# Designing a minibinder against a YCII-related domain-containing protein

The target was a YCII-related domain-containing protein from Pseudomonadota.

Target sequence: MTRWVVIFDDNPEMLDVRRKSGAQHLDYLRANSTKILIGGGLRNAPGEPFVGGLWVVEADGRDEIVKLVENDPYYHPEFRSFKILTWGKALEDRTTTL

Starting minibinder sequence: SKHLSEEEAEEIASLAIKAMGEEGADEFVYYFLESVKKKDNEVVLNYMRFLVKYAKDGHPEVYRKATKLLKDFERRVNQ

Co-folded model of the target and the binder:
């Protein structure tokens, strides 16, 4: 199982999707917490509108991650794009709680 | 009224913070309160249902209070 990052970039129309489907999205993240280890929204600063999202994911390959993205209630390819990248700690012995 | 009151909304927001933490509840509270202001009952109900589900296995005080608020609101929405 490999560690990945998914980076979401949202256009402004995504804000209404986030508001309307936010509860379903939170349920989705909880239901998939063994693979989507940490997920959250991105803002330019505290209190500013959301502009995207970030997932830290453990998965066997990119295809599995694409399915996770596509099954998310937030999935709207006209309003949101995503990148899938591998990710590793720079200092392997570091752990912390979020 | 058939909409969630400001007092009820503030109580749900407070309960979300208690269960999820101040930073963990940030997105919930932001969109929940916006939906209350917009009088979007379906979305408001969905946030309340999420909170009840979230609180069930670790936050009994939040679970009890949020469930009561949810059931009272559902009753008003359905007449």

Every structure and outcome here was computed from a predicted interface, and none was measured.

## Trial 1: S35R + V43S + K53F

In the starting binder, Ser35 on helix 2 hydrogen-bonded to the target's Arg19. On helix 3, Val43 packed against target Lys20, and Lys53 formed a salt bridge with target Asp27.

Together, the replacements sharply reduced predicted affinity, leaving no reliable pose. Charge repulsion near Arg19, reduced packing and a lost salt bridge were all possible causes.

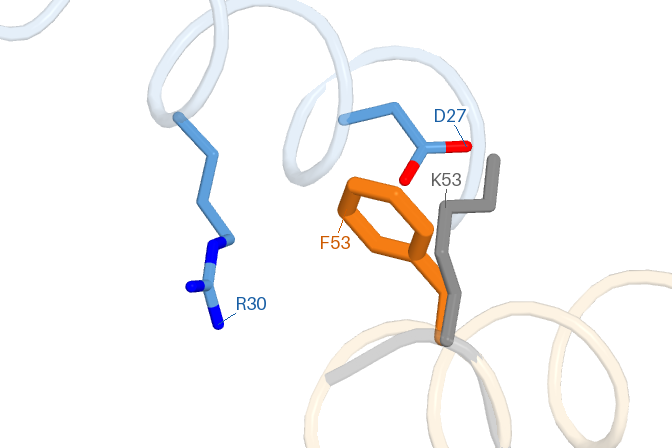
K53F near target Asp27 and Arg30, overlaid on the earlier pose, with the old side chain gray, the new one orange and target residues blue. Only one of the repeated predictions is pictured each time, with dashes for its possible hydrogen bonds; the text goes by what most predictions agree on, which may be fewer bonds.

## Trial 2: Y30E + Y47F

The binder's Tyr30, on helix 2, grazed target Arg43 and Phe50. Its Tyr47, on helix 3, lay against target Gly22 and Ala23 and hydrogen-bonded to the backbone of Arg19.

In a word, the prediction was worse, and by a lot. The binder could not be placed with confidence. Phenylalanine lacks tyrosine's hydrogen-bonding hydroxyl, but trading a ring for a charge at position 30 may also have hurt.

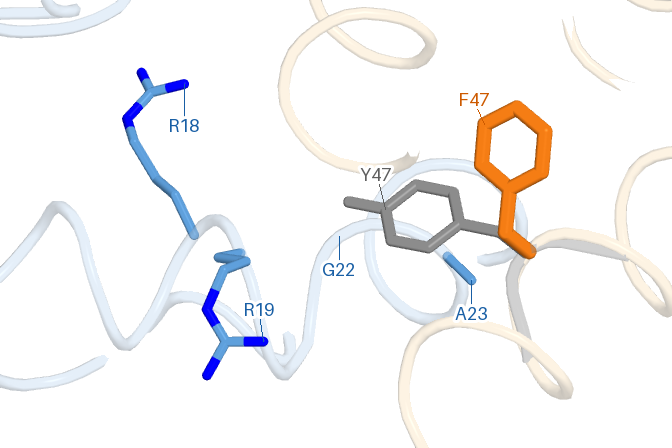
Y47F overlaid on the earlier pose, beside target Arg18, Arg19, Gly22 and Ala23.

## Trial 3: N46D + F50Y

On the binder's helix 3, Asn46 brushed target Ala23 and Gln24, while Phe50 rested on target Leu26, Asp27 and Arg30.

Modelled with the target, this variant seemed a stronger binder, and it became the running best. Asp46 hydrogen-bonded to Gln24, and Tyr50 kept all three packing partners. The pair probably helped by adding polar groups against a largely polar helical surface without giving up the ring, though neither replacement was tested alone.

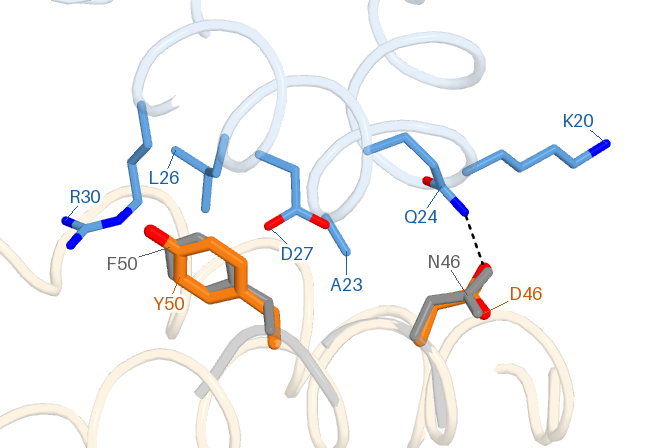
N46D + F50Y with target Ala23, Gln24, Leu26, Asp27 and Arg30.

## Trial 4: S35A

This replacement removed the hydroxyl through which the binder's Ser35 hydrogen-bonded to target Arg19.

The variant was predicted to perform far worse than the running best. Ala35 made only glancing contact with Arg19, and the binder's Tyr47 also lost its bond to that residue's backbone. The serine may have held Arg19 in position for its other partners, which would explain why one oxygen mattered so much.

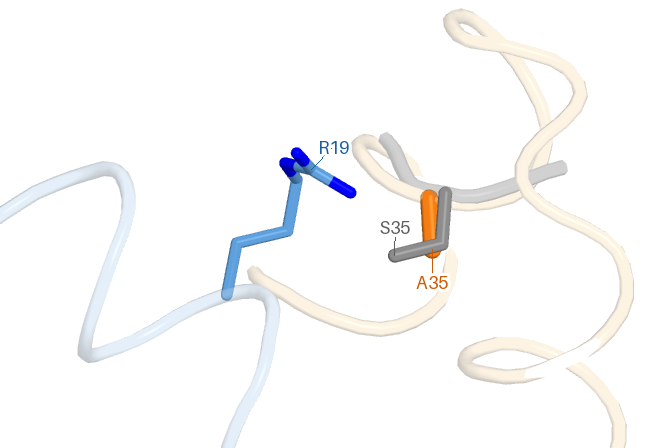
S35A beside target Arg19.

## Trial 5: E27Y

Glu27, on the binder's helix 2, formed a salt bridge with target Arg18, packed against target Phe50 and hydrogen-bonded to target Tyr74.

With E27Y introduced, the binder was predicted to be weaker. Tyr27 hydrogen-bonded to Arg18 and Tyr74 and packed against Leu26, Phe50 and Tyr74. However, a neutral ring cannot balance arginine's charge, and the extra packing apparently did not repay the lost salt bridge.

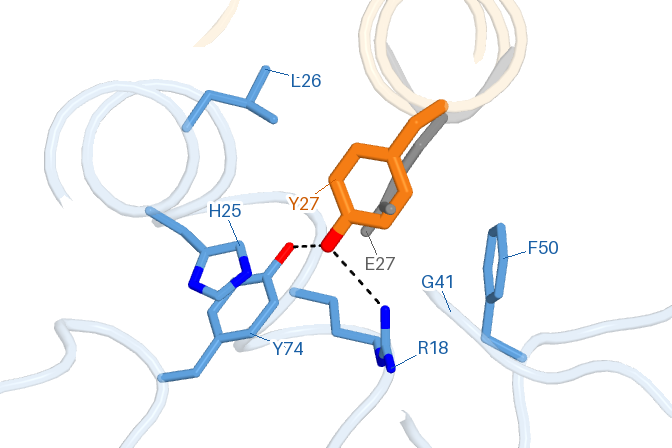
E27Y among target Arg18, Leu26, Phe50 and Tyr74.

## Trial 6: Y30H + E34K + V43N

In the running best, Tyr30 leaned on target Phe50, Glu34 on helix 2 just reached target Arg19, and Val43 packed against target Lys20.

The combination cut computed affinity heavily and gave no dependable pose. A lysine near Arg19 may have been repelled, while the more polar histidine and asparagine may have packed less well. Their separate effects remained unknown.

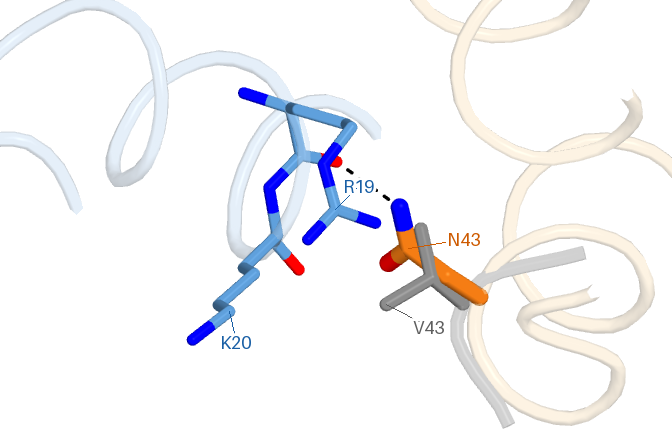
V43N near target Arg19 and Lys20.

## Trial 7: K53L

The binder's Lys53 reached from helix 3 to pair with the negative charge of target Asp27.

My short summary of the prediction would be much worse. Leu53 had no lasting contact with the target. Leucine is shorter and uncharged, so it had little to offer an aspartate. Because this replacement came alone, it was good evidence that the salt bridge mattered.

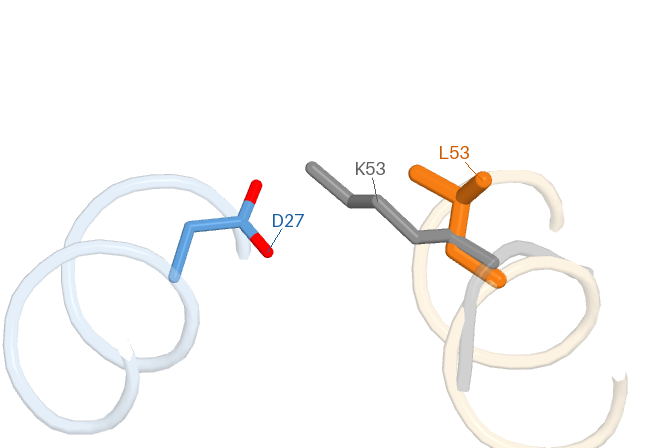
K53L opposite target Asp27.

## Trial 8: S35A + K38E

Both positions on the binder's helix 2 met target Arg19, Ser35 through a hydrogen bond and Lys38 through packing.

In the model, this variant appeared a far weaker binder, with no trustworthy placement. A glutamate near an arginine looks attractive on paper, but it did not rescue the missing hydroxyl. Since S35A had already been costly alone, the result said little about K38E.

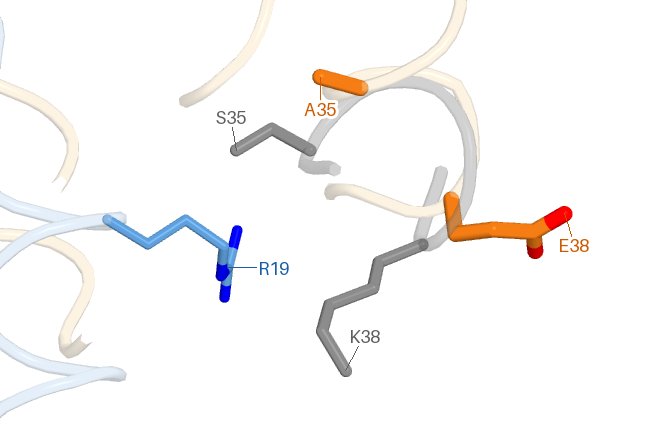
S35A + K38E overlaid on the earlier pose, next to target Arg19.

## Trial 9: D40I

Asp40, in the loop between the binder's helices 2 and 3, formed a salt bridge with target Arg19.

Against the target, D40I fell far short of the running best in the prediction, and no convincing pose emerged. Isoleucine cannot pair with a positive charge, and its branched shape may also have suited the loop poorly. As with Ser35, removing a single polar partner of Arg19 was costly.

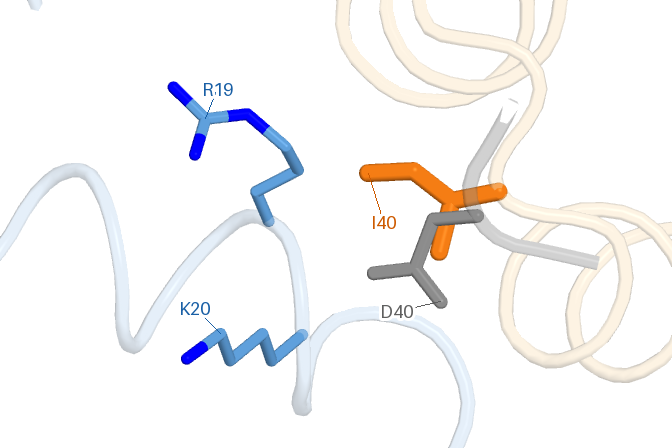
D40I near target Arg19 and Lys20.

## Trial 10: Y31F + K38E + Y47L

Tyr31, on the binder's helix 2, packed against target Arg18, Arg19 and Phe50. Lys38 also lay against Arg19, while Tyr47 bonded to that arginine's backbone and covered target Gly22 and Ala23.

Once these replacements were in, the binder was expected to be much weaker, and its position was uncertain. Losing Tyr47's hydrogen bond was a plausible cause, shared with trial 2, but the other changes could have contributed.

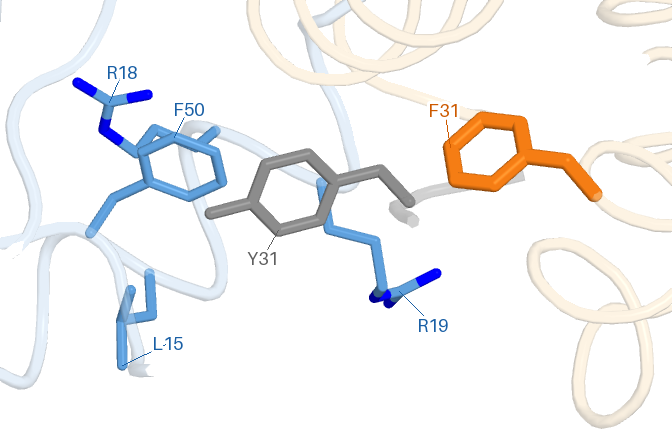
Y31F overlaid on the earlier pose, with target Leu15, Arg18, Arg19 and Phe50.

## Trial 11: Y31M

Here a flexible methionine replaced the binder ring that lay against target Arg18, Arg19 and Phe50.

The change was roughly neutral for predicted affinity, so the running best stayed. Met31 kept the same partners. The binder's Tyr47 gained a hydrogen bond to the backbone of target Arg18 and stopped packing on Ala23. Position 31 apparently needed neither a ring nor a hydroxyl.

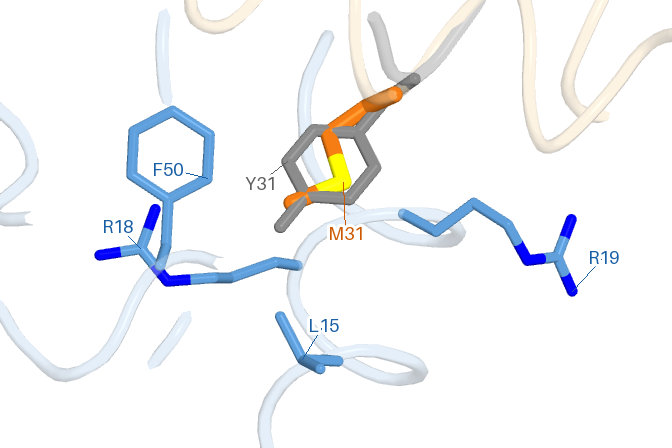
Y31M with target Leu15, Arg18, Arg19 and Phe50.

## Trial 12: K38E + D40W + V43W

These positions spanned the turn from the binder's helix 2 into helix 3. Lys38 packed against target Arg19, Asp40 formed a salt bridge with it, and Val43 touched target Lys20.

Summed up briefly, the computed outcome was far worse. The complex had no well-defined arrangement. Losing Asp40's charge may have been enough, given trial 9, and two bulky tryptophans could also have crowded the site.

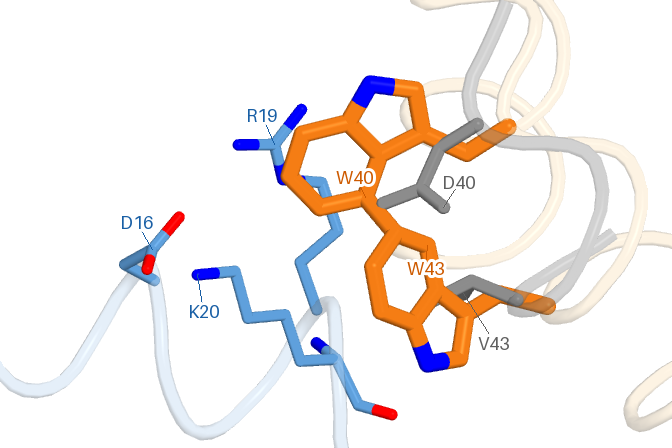
D40W + V43W near target Asp16, Arg19 and Lys20.

## Trial 13: Y30W + D40Y

The binder's Tyr30 rested against target Phe50, and its Asp40 paired with target Arg19.

The modelled variant looked like a much weaker binder and could not be positioned reliably. Tyrosine can hydrogen-bond but lacks aspartate's negative charge. That made position 40 the likelier culprit, although this trial could not clear the tryptophan.

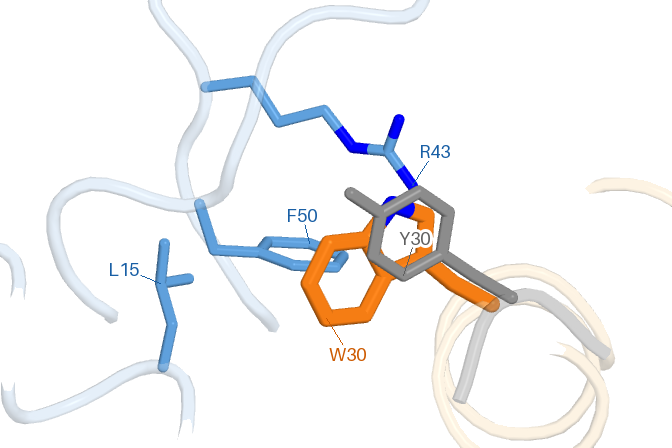
Y30W near target Leu15, Arg43 and Phe50.

## Trial 14: Y30W

This time the binder's Tyr30, which packed against a target loop at Phe50, was replaced alone.

The variant was predicted to perform on par with the running best and was not carried forward. Trp30 kept Phe50 and also reached target Arg43 and Gly47, so a larger ring fitted without any clear benefit. This pointed to D40Y as the source of the loss in trial 13.

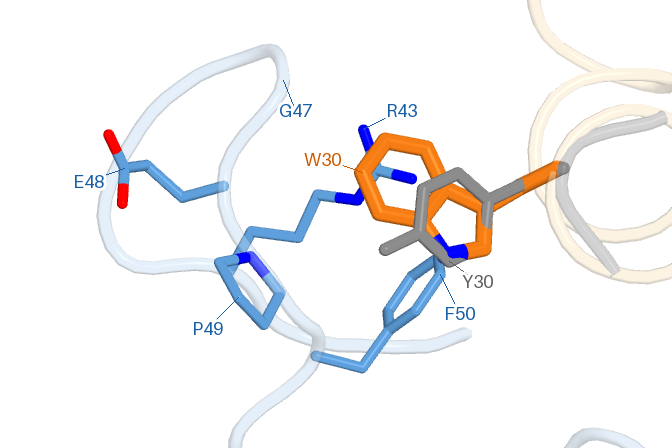
Y30W beside target Arg43, Gly47, Glu48, Pro49 and Phe50.

## Trial 15: Y31F + D40V

The binder's Tyr31 lay against target Arg18, Arg19 and Phe50, while Asp40 supplied the salt bridge to Arg19.

With both replacements, predicted binding became far weaker. Phe31 kept its partners and added target Leu15, but Val40 hardly reached Arg19. The binder's Ser35 and Tyr47 both lost their hydrogen bonds to that arginine too. This suggested that the polar contacts around Arg19 depended on one another, probably with Asp40 as an anchor.

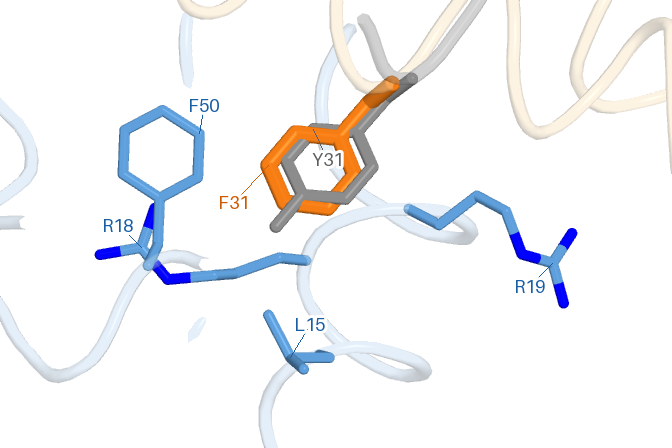
Y31F with target Leu15, Arg18, Arg19 and Phe50.

## Trial 16: D40E + V43L + Y47A

The binder's Asp40 paired with target Arg19, and Val43 packed against target Lys20. Tyr47 bonded to the Arg19 backbone and lay over target Gly22 and Ala23.

This set caused a large drop in predicted affinity. Glu40 kept the salt bridge and Leu43 kept the packing, but Ala47 had no consistent target contact. Helix 2's contacts shifted as well: the binder's Glu27 and Tyr31 both left target Phe50, with Glu27 reaching Leu26 and the Gly41 backbone, and Tyr31 trading Arg18 for Gly22.

The missing ring was the likeliest cause, though it was not isolated. Small residues such as glycine and alanine leave a helix's backbone exposed, which suits a large ring with a hydroxyl.

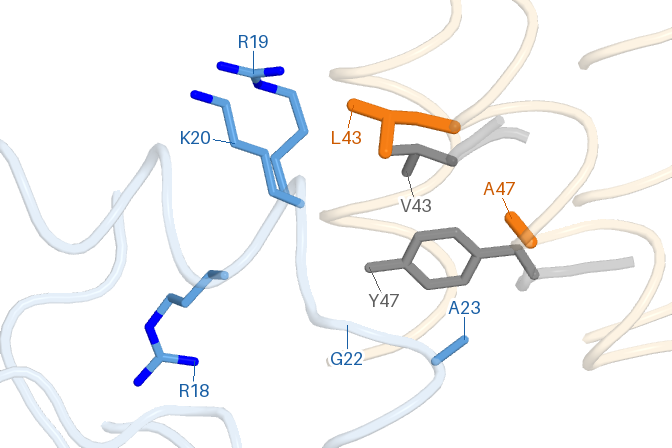
Y47A + V43L with target Arg18, Arg19, Lys20, Gly22 and Ala23.

## Trial 17: Y31N + L33R + G58A

The binder's Tyr31 packed against target Arg18, Arg19 and Phe50. Neither Leu33 on helix 2 nor Gly58 on helix 3 made regular contact with the target.

If I had to give the prediction one word, it would be better, and all three replacements entered the running best. Asn31 packed only against Arg19, while Arg33 and Ala58 stayed out of contact. The binder's Tyr47 gained a bond to the Arg18 backbone, but that had also appeared with the neutral Y31M.

The contacts therefore did not explain the gain. Alanine favors helices more than glycine does and may have steadied the binder, but no single replacement could take the credit.

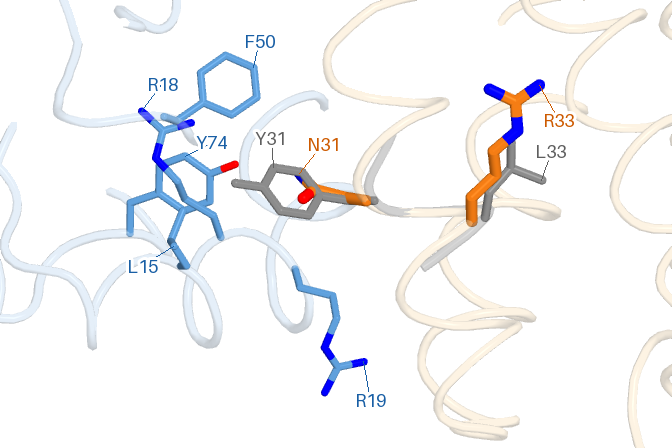
Y31N + L33R with target Leu15, Arg18, Arg19, Phe50 and Tyr74.

## Trial 18: M20F

Met20, on the binder's helix 1, had no persistent contact with the target.

Modelled in the complex, M20F seemed to bind more strongly, and it joined the running best. Phe20 itself only skimmed target Arg30. However, the binder's Tyr47 gained a hydrogen bond to the backbone of target Gly22, and Tyr54 began to pack against and hydrogen-bond to target Asp27. The benefit was probably indirect, with the new ring helping to seat helix 3 against the target.

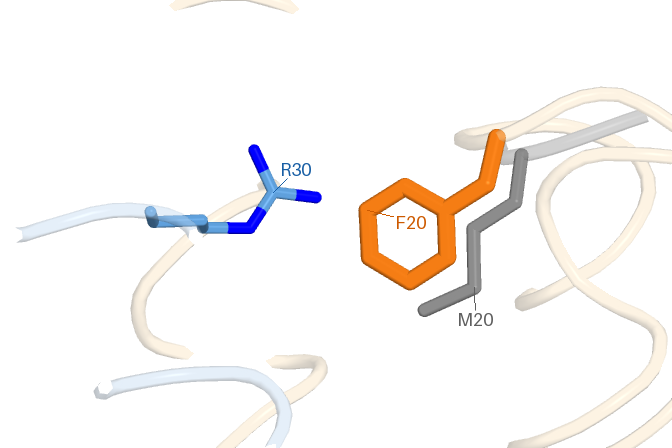
M20F near target Arg30.

## Trial 19: Y50K

By now, the binder's Tyr50 packed against target Leu26, Asp27 and Arg30 and also hydrogen-bonded to Arg30.

Y50K was predicted to perform far worse than the running best. Lys50 formed a salt bridge with Asp27 and packed against it and Ala23, but lost Leu26 and Arg30. The binder's Tyr54 also stopped packing on Asp27. A broad ring, whether phenylalanine or tyrosine, apparently suited this patch better than a second lysine partner for Asp27.

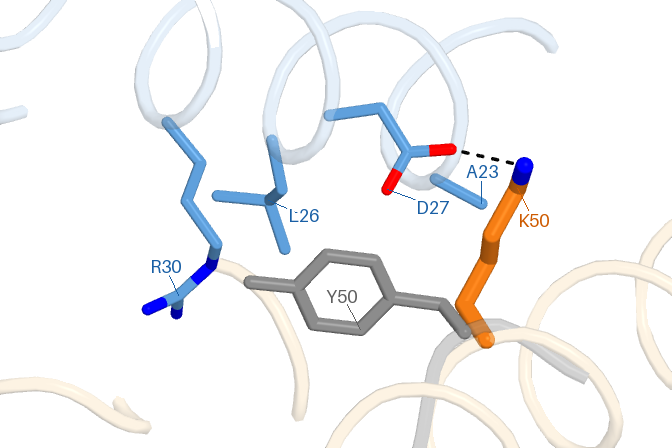
Y50K with target Ala23, Leu26, Asp27 and Arg30.

## The final design

The best design overall came from trial 18 and carried M20F + Y31N + L33R + N46D + F50Y + G58A. It was predicted to bind far better than the start, with a confidently modelled interface.

Final sequence: SKHLSEEEAEEIASLAIKAFGEEGADEFVYNFRESVKKKDNEVVLDYMRYLVKYAKDAHPEVYRKATKLLKDFERRVNQ

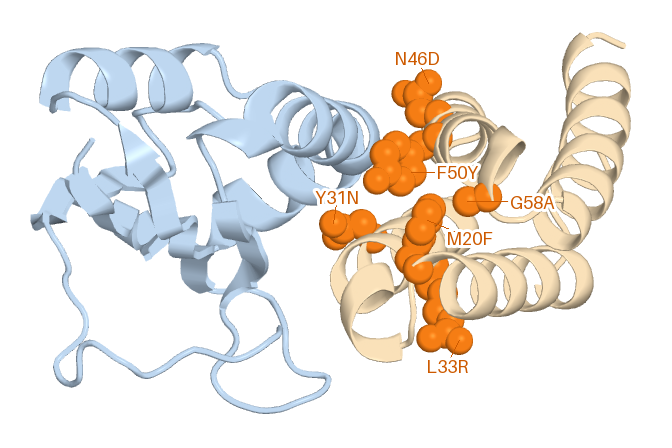
The final complex, with the target pale blue, the binder pale orange and side chains that differ from the start as orange spheres.

## What this target wants from a binder

The predictions favored surrounding target Arg19 with polar partners: a small hydroxyl at binder position 35, an acid at 40, and a tyrosine at 47 that reached the backbone while covering Gly22 and Ala23. The evidence for Tyr47 came only from combined replacements. They also favored opposite charges elsewhere, with binder Glu27 facing target Arg18 and binder Lys53 facing target Asp27. The binder's Asp26 paired with target Arg43 but was never varied.

Along the target's Gln24 to Arg30 stretch, the favored design offered Asp46 as a hydrogen-bond acceptor and the rings of Tyr50 and Tyr54 for packing and further hydrogen bonds. Phenylalanine at binder position 20 seemed to support this face from the edge. Other binder positions were more forgiving, with 30 accepting tyrosine or tryptophan and 31 accepting tyrosine, methionine or, in combination, asparagine.

The predictions argued against trading the charges at binder positions 27, 40 and 53 for hydrophobic or aromatic side chains, removing the hydroxyl at 35, or giving up the rings at 47 and 50. New contacts did not make up for losing a well-matched one.